A valine set among the acidic side chains of a helix lay at the centre of the site on this target, a bacterial nucleotidyltransferase domain-containing protein. The binder was a nanobody. All structures and binding effects here were computed, not measured.

Target sequence: MYNLVGNGYAKSRGPSGMYQHARNVLAQISESLREEFPAEIVTIRAFGSRVRGDHSGGSDFDVLVVVRKRMIPLEERIIDRFVEYEMSSGISFEPVIKSSESFEQEKRHGTLFYENVMNEGIPV

Starting nanobody: EVQLVESGGGLVQAGGSLRLFCAASGFEVKTYPIAWLRQAPGKRREWVALILSRGRTTYADSVKDRFTISRDNAKNTVSLQMNSLKPEDTAIYFCARANGVSNRLWGQGTQVTVSS

Structure prediction before any mutation:
């Protein structure tokens, strides 16, 4: 259901400003991915404006998925999973997939991406 | 250049059929989930049908058993067969690469008008 809550209103009052319904859906996605790919999934974090509490923005939920190693079949399965949940829930997600090595490089260089994800993001 | 182009829209009487096509260039349709969405006048854009990279398909309840999404990897196209059309199916239909890393990739849309 679009807007997680009834007609036109959104509840964006949990920790870090996410809607509770969106958080529940993300938890389901996370559990599903970890069950299917326990050796590959390293971390999953929500971040971006929707996490900051900008609930009226109507934007995608940005979701970082760090995998041990990037492989095309794995990435296809991860993207498929987010899209399946988007269709059933009405919540729009924007997954960003990075390898452990790539994310570690972001950390070492203190990139804006790394700072945003770690300062604003929440683990899922 | 990465692009999606929809075609096949038109005017059709209720009960009729229409087939929409989505031609992709710059990427292979088999490597991404591809969706059809639609937007009726004054309404929000809604999911219609989805084909996953693995080939599994899913449909909105309102179109289930009437619409069929399919993929032709050799032609790099996705199509939507629409049967038993109703006036409420009137909308602009968009083909989308359903979950890109950035803004999802859209076509310009193709108009479907179902007259009573």
């Amino acid at each position: 259901m679009y807007n997680l809550v009834g007609n036109g209103y959104a509840k964006s009052r949990g920790p870090s400003g996410m809607y509770q319904h969106a958080r529940n859906v993300l938890a389901q996605i996370s559990e599903s991915l970890r069950e299917e790919f326990p050796a590959e999934i390293v971390t999953i974090r929500a971040f971006g404006s929707r996490v900051r509490g900008d609930h009226s923005g109507g934007s995608d939920f940005d979701v970082l998925v760090v995998v041990r190693k990037r492989m095309i079949p794995l990435e296809e399965r991860i993207i498929d999973r987010f899209v399946e949940y988007e269709m059933s829930s009405g919540i729009s997600f924007e997954p960003v997939i990075k390898s452990s090595e790539s994310f570690e490089q972001e950390k070492r260089h203190g990139t804006l991406f790394y700072e945003n994800v770690m300062n604003e993001g929440i683990p899922v | 250049e990465v692009q999606l182009v929809e075609s096949g829209g038109g005017l059709v009487q209720a009960g009729g059929s229409l087939r929409l096509f989505c031609a992709a260039s710059g990427f292979e349709v088999k490597t991404y989930p591809i969706a059809w969405l639609r937007q009726a006048p004054g309404k929000r854009r809604e999911w219609v049908a989805l084909i996953l990279s693995r080939g599994r398909t899913t449909y909105a309840d309102s179109v289930k058993d009437r619409f069929t999404i399919s993929r032709d990897n050799a032609k790099n196209t996705v199509s939507l067969q629409m049967n038993s059309l109703k006036p409420e199916d009137t909308a602009i239909y968009f083909c989308a690469r359903a979950n890109g890393v950035s803004n999802r990739l859209w076509g310009q849309g193709t108009q479907v008008t179902v007259s009573s």

Numbering is sequential along each chain and follows no antibody scheme. In the starting model, that valine, target V83, was surrounded by binder P33 (CDR1), W47 (framework), L50 (CDR2) and A98 (CDR3). CDR2 also met target D80, E84 and M87 along the helix, while CDR3 reached target E94 on a strand. Each design was made from, and compared with, the best one so far, called the working design.

## Design 1: P33Y + S53Y

P33Y + S53Y reduced predicted binding. Binder P33 had rested against target I79 and V83, and S53 in CDR2 had hydrogen-bonded to target D80. With the tyrosines in place, the nanobody could not be positioned reliably. Either ring may have been too large for its place against the helix.

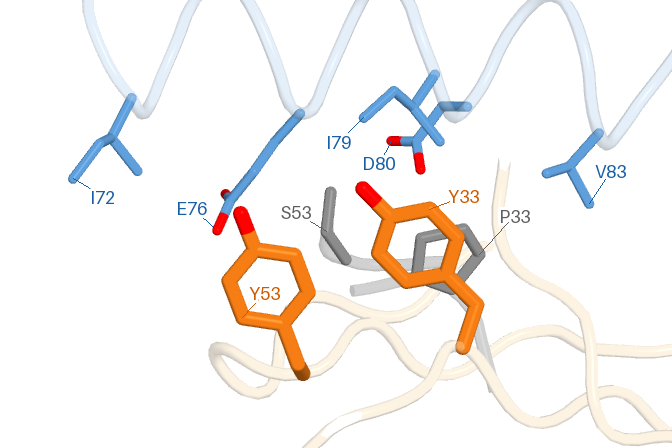
P33Y + S53Y near target I79, D80 and V83, with old side chains in gray, new ones in orange and target residues in blue. Dashes in these pictures mark polar contacts in a single prediction; the discussion ignores those that don't recur across predictions.

## Design 2: V101D

Predicted affinity fell with V101D in CDR3. The valine had made a backbone hydrogen bond to target E94, and the variant gave no trustworthy model of the complex. Repulsion between the new carboxylate and that glutamate is a plausible cause.

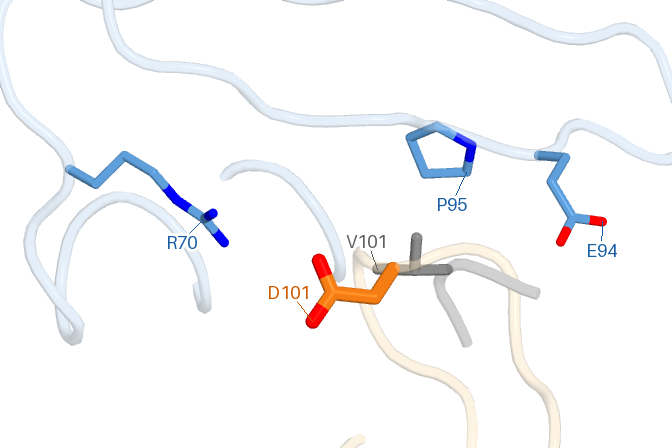
V101D with target R70, E94 and P95.

## Design 3: S53V + A98S

With S53V + A98S, predicted binding was reduced, and the binding mode became uncertain. Valine lacked the hydroxyl that binder S53 had offered target D80, while serine put a polar group where binder A98 had touched target V83. Either mismatch could have been responsible.

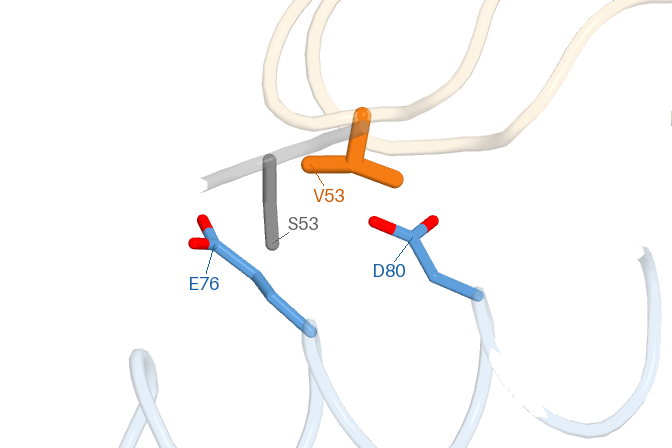
S53V beside target E76 and D80.

## Design 4: N99R

N99R in CDR3 improved predicted binding and entered the working design. The asparagine had only grazed target I79 and E94, whereas the longer arginine lay against I79.

The rest of the loop changed partners too. Binder V101 traded its backbone hydrogen bond to target E94 for one to target D60, binder S102 also gained a backbone bond to D60, and binder N103 bonded to E94. The benefit may have come from arginine's aliphatic stem covering the isoleucine, from the rearranged loop, or from both.

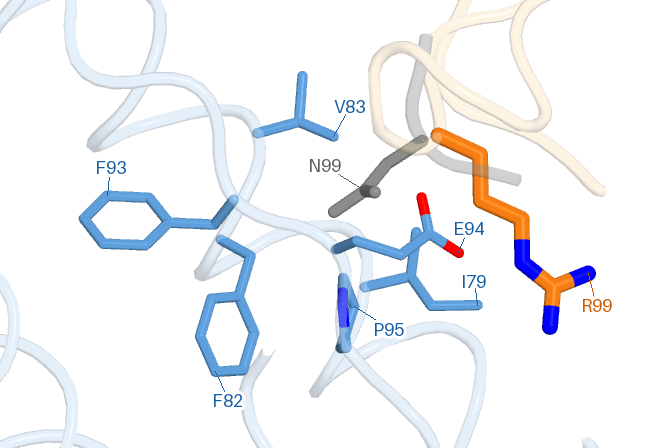
N99R among target I79, V83, F93 and E94.

## Design 5: L50M + V101Y

Predicted affinity fell sharply with L50M + V101Y. Binder L50 had sat against target V83 and M87, and binder V101 against target D60. No dependable pose remained. A flexible methionine may have fitted the hydrophobic patch less well, or tyrosine may have crowded the CDR3 tip, but the effects were not separated.

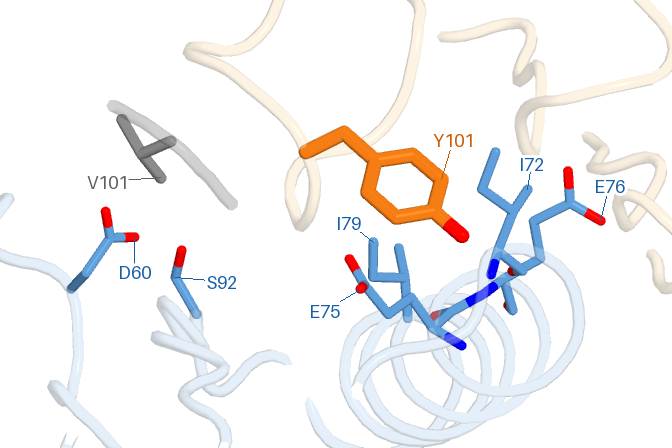
V101Y, laid onto the earlier design's pose, with target D60, I79 and S92.

## Design 6: L52K

L52K in CDR2 greatly reduced predicted binding. The leucine had lain against target D80 and E84, so lysine might have seemed a natural partner, yet the complex could no longer be modelled with confidence. The contacts did not explain this loss. Nearby acids were evidently not enough to make the position suit a positive charge.

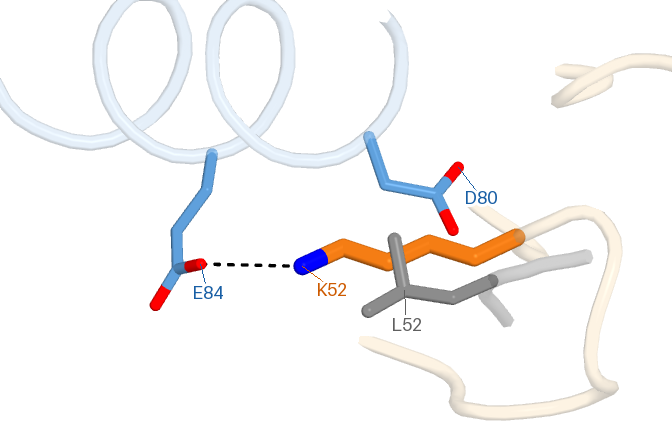
L52K beside target D80 and E84.

## Design 7: P33F

P33F caused a large fall in predicted affinity. The compact proline had fitted against target I79 and V83, and phenylalanine left the nanobody without a reliable placement. Together with the tyrosine in design 1, this suggested that the spot had little room for an aromatic ring, however hydrophobic.

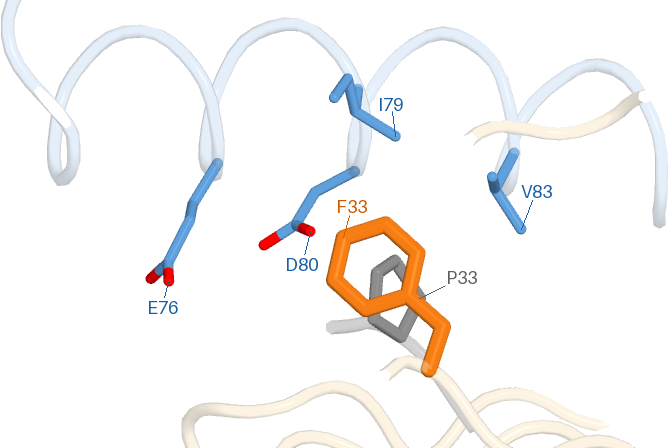
P33F facing target E76, I79, D80 and V83.

## Design 8: R56K + A98I

Predicted affinity rose with R56K + A98I, and both substitutions were carried forward. In CDR2, lysine kept the arginine's salt bridge to target E84 and also packed against that residue. In CDR3, isoleucine touched target V83 as alanine had, probably covering more of it.

Binder V101 and S102 moved their backbone hydrogen bonds from target D60 to E94, and binder N103 lost its bond to E94. Neither substitution was tested alone, so the gain belonged to the pair.

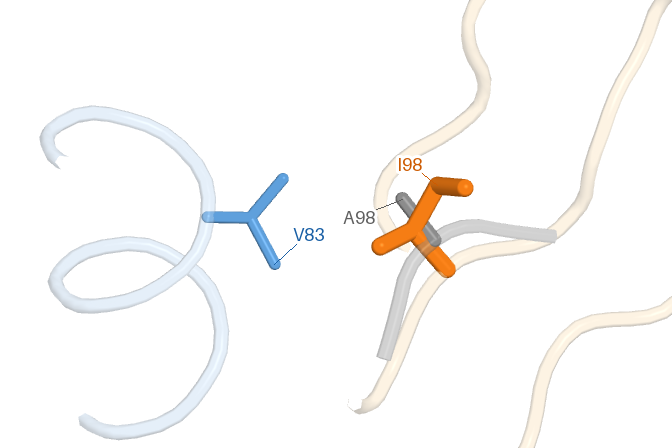
A98I against target V83.

## Design 9: V101A

V101A improved predicted binding and was kept. Valine had touched target D60 and S92. Alanine gave up the S92 contact, retained the D60 contact and the backbone bond to target E94, and added a backbone-to-backbone hydrogen bond with target F93. The smaller side chain probably let CDR3 come close enough to pair with the strand, consistent with the losses in designs carrying aspartate or tyrosine here.

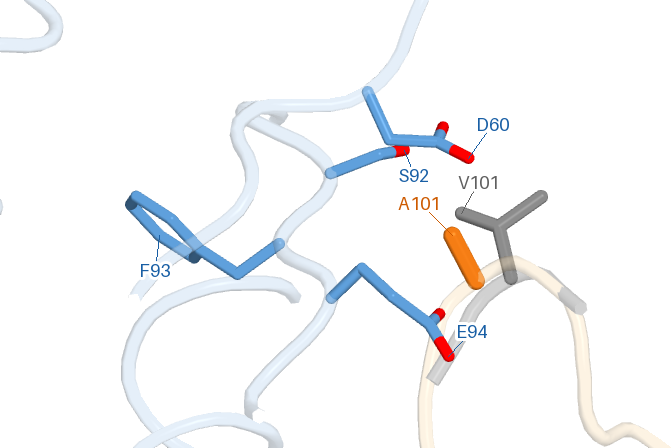
V101A with target D60, S92, F93 and E94.

## Design 10: L52S + T58Q

L52S + T58Q left predicted binding essentially unchanged, and the pair was not adopted. Serine still touched target D80 but lost leucine's contact with E84. Glutamine, also in CDR2, kept threonine's contact with target M87 and added a hydrogen bond to the E84 backbone. Binder L50 now reached E84, while binder K56 lost its salt bridge and binder R54 its backbone bond to D80. Gains and losses may have cancelled.

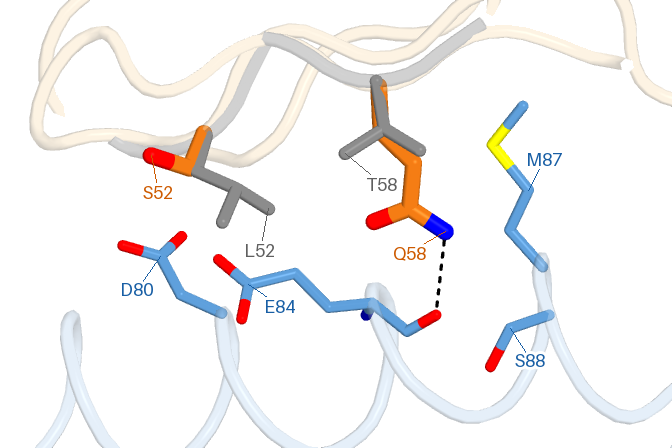
L52S + T58Q along target D80, E84 and M87.

## Design 11: S53D + K56P

Predicted binding was much reduced by S53D + K56P, and no convincing complex emerged. Aspartate put a negative charge where binder S53 had hydrogen-bonded to target D80. Proline removed the side chain that had formed a salt bridge with target E84, and may also have strained CDR2. Both could have contributed.

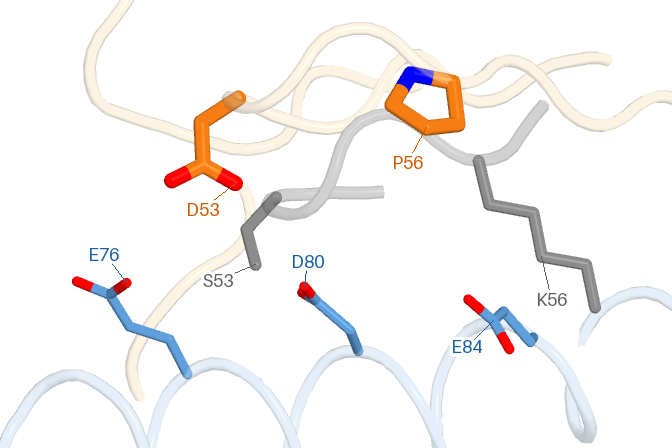
S53D + K56P near target E76, D80 and E84.

## Design 12: L52S + S53E

With L52S + S53E, predicted affinity dropped steeply. The original residues had engaged target D80 and E84, and the variant's pose was too uncertain to read. Glutamate facing D80 was the likelier cause, since L52S had been tolerated in design 10, although T58Q might have compensated there.

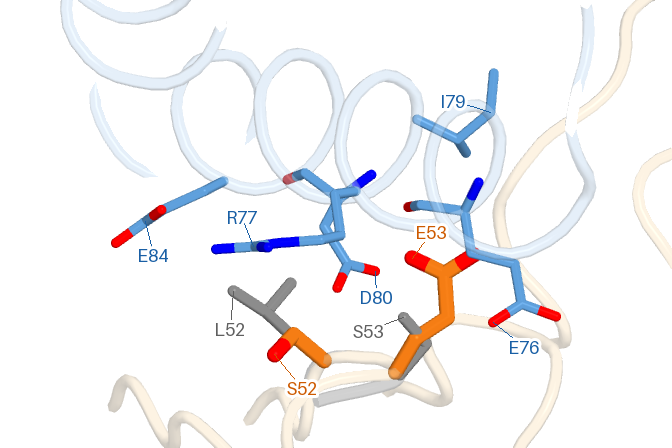
L52S + S53E, laid onto the earlier design's pose, with target E76, D80 and E84.

## Design 13: S53D

S53D alone strongly reduced predicted binding, again leaving no reliable pose. Serine could donate a hydrogen bond to target D80, whereas a charged aspartate could not and would be expected to repel it. This substitution was therefore enough to produce a loss like that of design 11, without the proline.

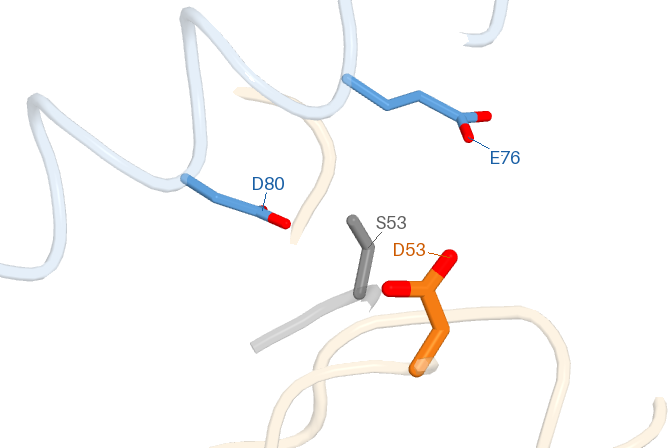
S53D beside target E76 and D80.

## Design 14: Y59F + G100N

Y59F + G100N lowered predicted affinity. Binder position 59 in CDR2 only brushed target M87 with either ring. In CDR3, glycine had made little contact with target F93, E94 and P95, while asparagine hydrogen-bonded to E94 and pressed against E94 and P95. The added contacts did not account for the result. The loop may have needed glycine's backbone freedom, though a cost from Y59F was not excluded.

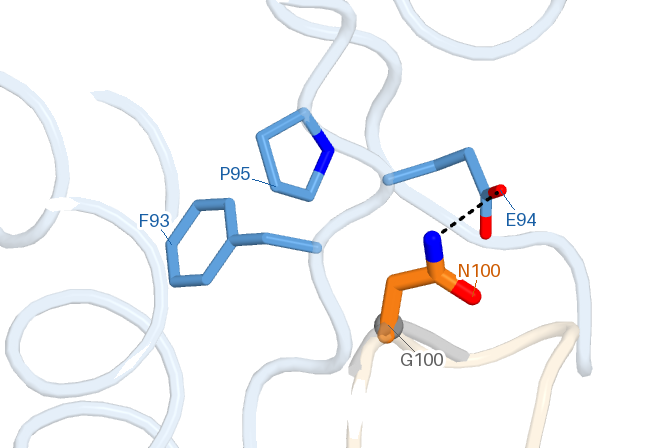
G100N next to target F93, E94 and P95.

## Design 15: L50M + S102Y

A large reduction in predicted binding followed L50M + S102Y. Methionine kept leucine's contacts with target V83 and M87. Tyrosine lay against target D60 and E94 and retained the backbone bond to E94, but the serine's side-chain hydrogen bond to that residue was gone. Binder A101 gained a contact with target S92. L50M had also been present in design 5, which cast suspicion on it without clearing the tyrosine.

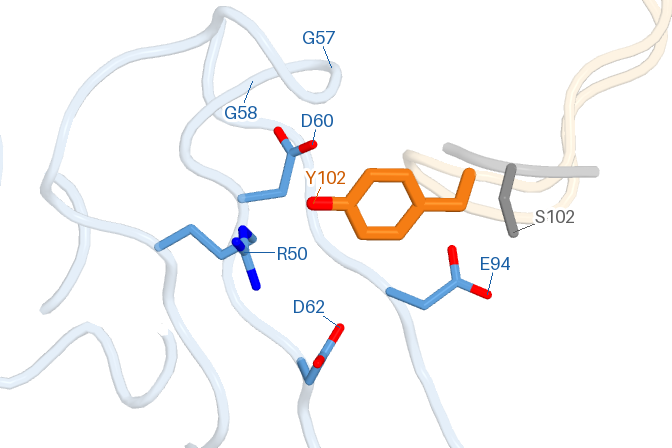
S102Y near target D60, D62 and E94.

## Design 16: R54S + S102R

R54S + S102R raised predicted affinity, and both joined the working design. In CDR2, binder R54 had held a positive charge close to target R77 and R81. Serine removed it while keeping the contact with R77 and the backbone bond to target D80.

In CDR3, arginine gave up serine's side-chain bond to target E94 but packed against it, kept the backbone bond, and formed salt bridges with target D60 and D62. Binder A101 also picked up target S92. Better charge matching at both ends of the site was a likely explanation, with each substitution's share unknown.

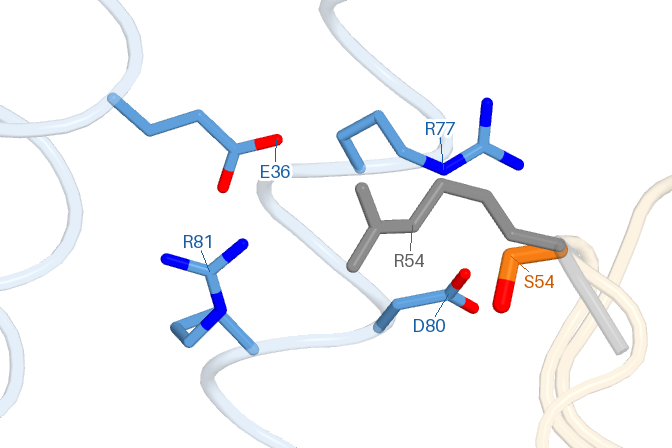
R54S with target R77, D80 and R81.

## Design 17: L50R

Predicted affinity fell heavily with L50R. Arginine still touched target V83 and M87, and even hydrogen-bonded to the V83 backbone. Despite some new contacts elsewhere, binder L52 and K56 lost their packing against target E84, and binder R99 came away from target I79. Fitting a long, charged side chain onto the hydrophobic patch probably cost more than the new bond returned.

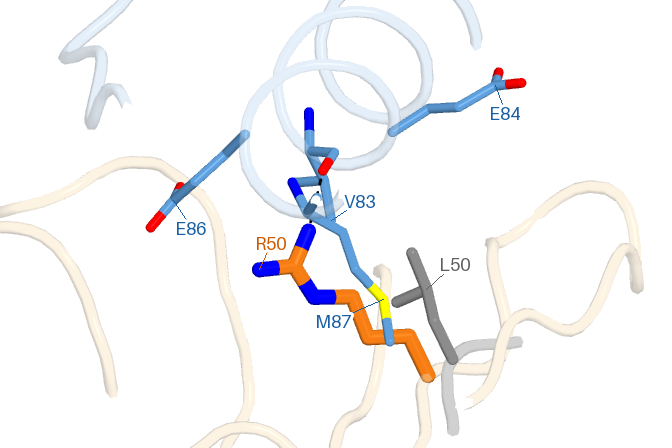
L50R facing target V83, E84, E86 and M87.

## Design 18: T31S

Predicted binding stayed about the same with T31S in CDR1, so threonine was retained. Both side chains made only glancing contact with target E76, which suggested that a methyl group mattered little at this edge of the interface.

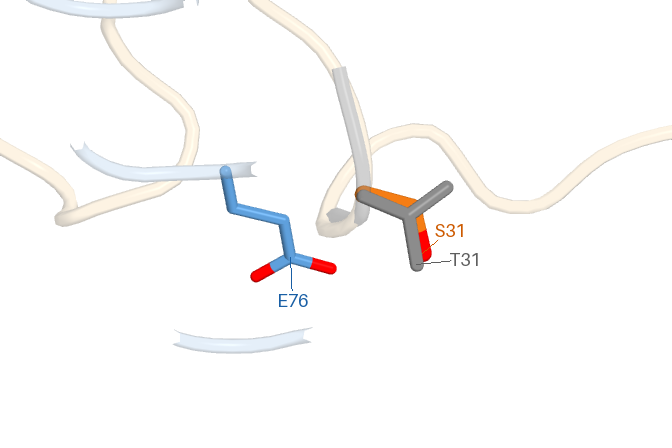
T31S near target E76.

## Design 19: L50F + R99F

L50F + R99F reduced predicted binding by a wide margin. Binder F50 still met target V83 and M87, binder F99 still met target I79, and binder L52 gained a contact with V83, so the contacts offered no clear explanation. A ring may have fitted poorly at position 50, or the arginine's charge may have been useful near this acidic surface.

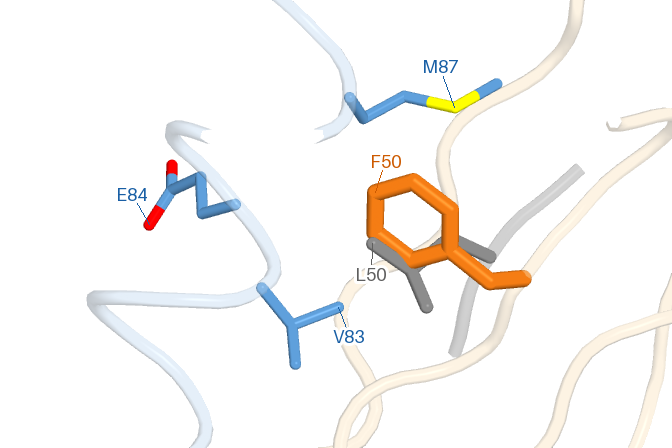
L50F against target V83, E84 and M87.

## The final design

Design 16 was the best overall, carrying R54S + R56K + A98I + N99R + V101A + S102R. Its predicted binding was greatly improved over the starting nanobody, and its interface was modelled with confidence.

Final sequence: EVQLVESGGGLVQAGGSLRLFCAASGFEVKTYPIAWLRQAPGKRREWVALILSSGKTTYADSVKDRFTISRDNAKNTVSLQMNSLKPEDTAIYFCARIRGARNRLWGQGTQVTVSS

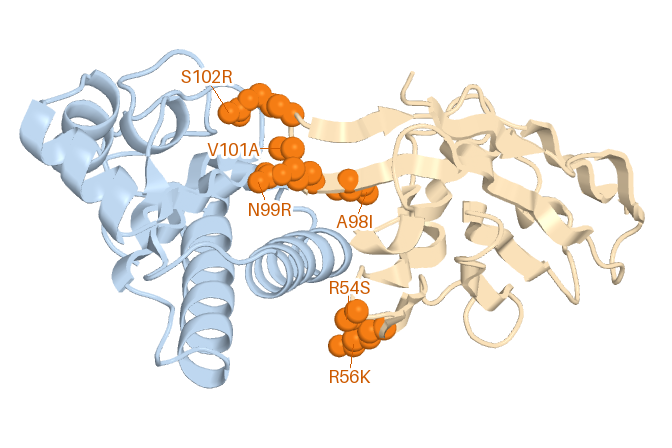
The whole final complex, with the target in pale blue, the binder in pale orange and side chains that differ from the start as orange spheres.

## What the target wants from a binder

The predictions favored closely fitted nonpolar cover for target I79, V83 and M87, supplied by binder P33, W47, L50, T58, I98 and the stem of R99. Compact proline suited position 33, and every design that replaced L50 fared much worse.

Along the helix, they favored a small hydrogen-bond donor at binder 53 for target D80, and positive partners for target E84 and E86, provided by binder K56 and R104. A neutral residue at binder 54 appeared to suit the neighboring target R77 and R81. At the strands, the preferred CDR3 kept G100, used a small A101 whose backbone bonded to target F93 and E94, and offered R102 to target D60 and D62. The support for S54, K56, I98 and R102 came only from paired substitutions.

The predictions argued against aromatic rings at binder 33, acids at 53 or 101, arginine at 50 and lysine at 52. Although the site was largely acidic, positive charge appeared to help only at particular positions, and added contacts alone did not guarantee higher predicted affinity.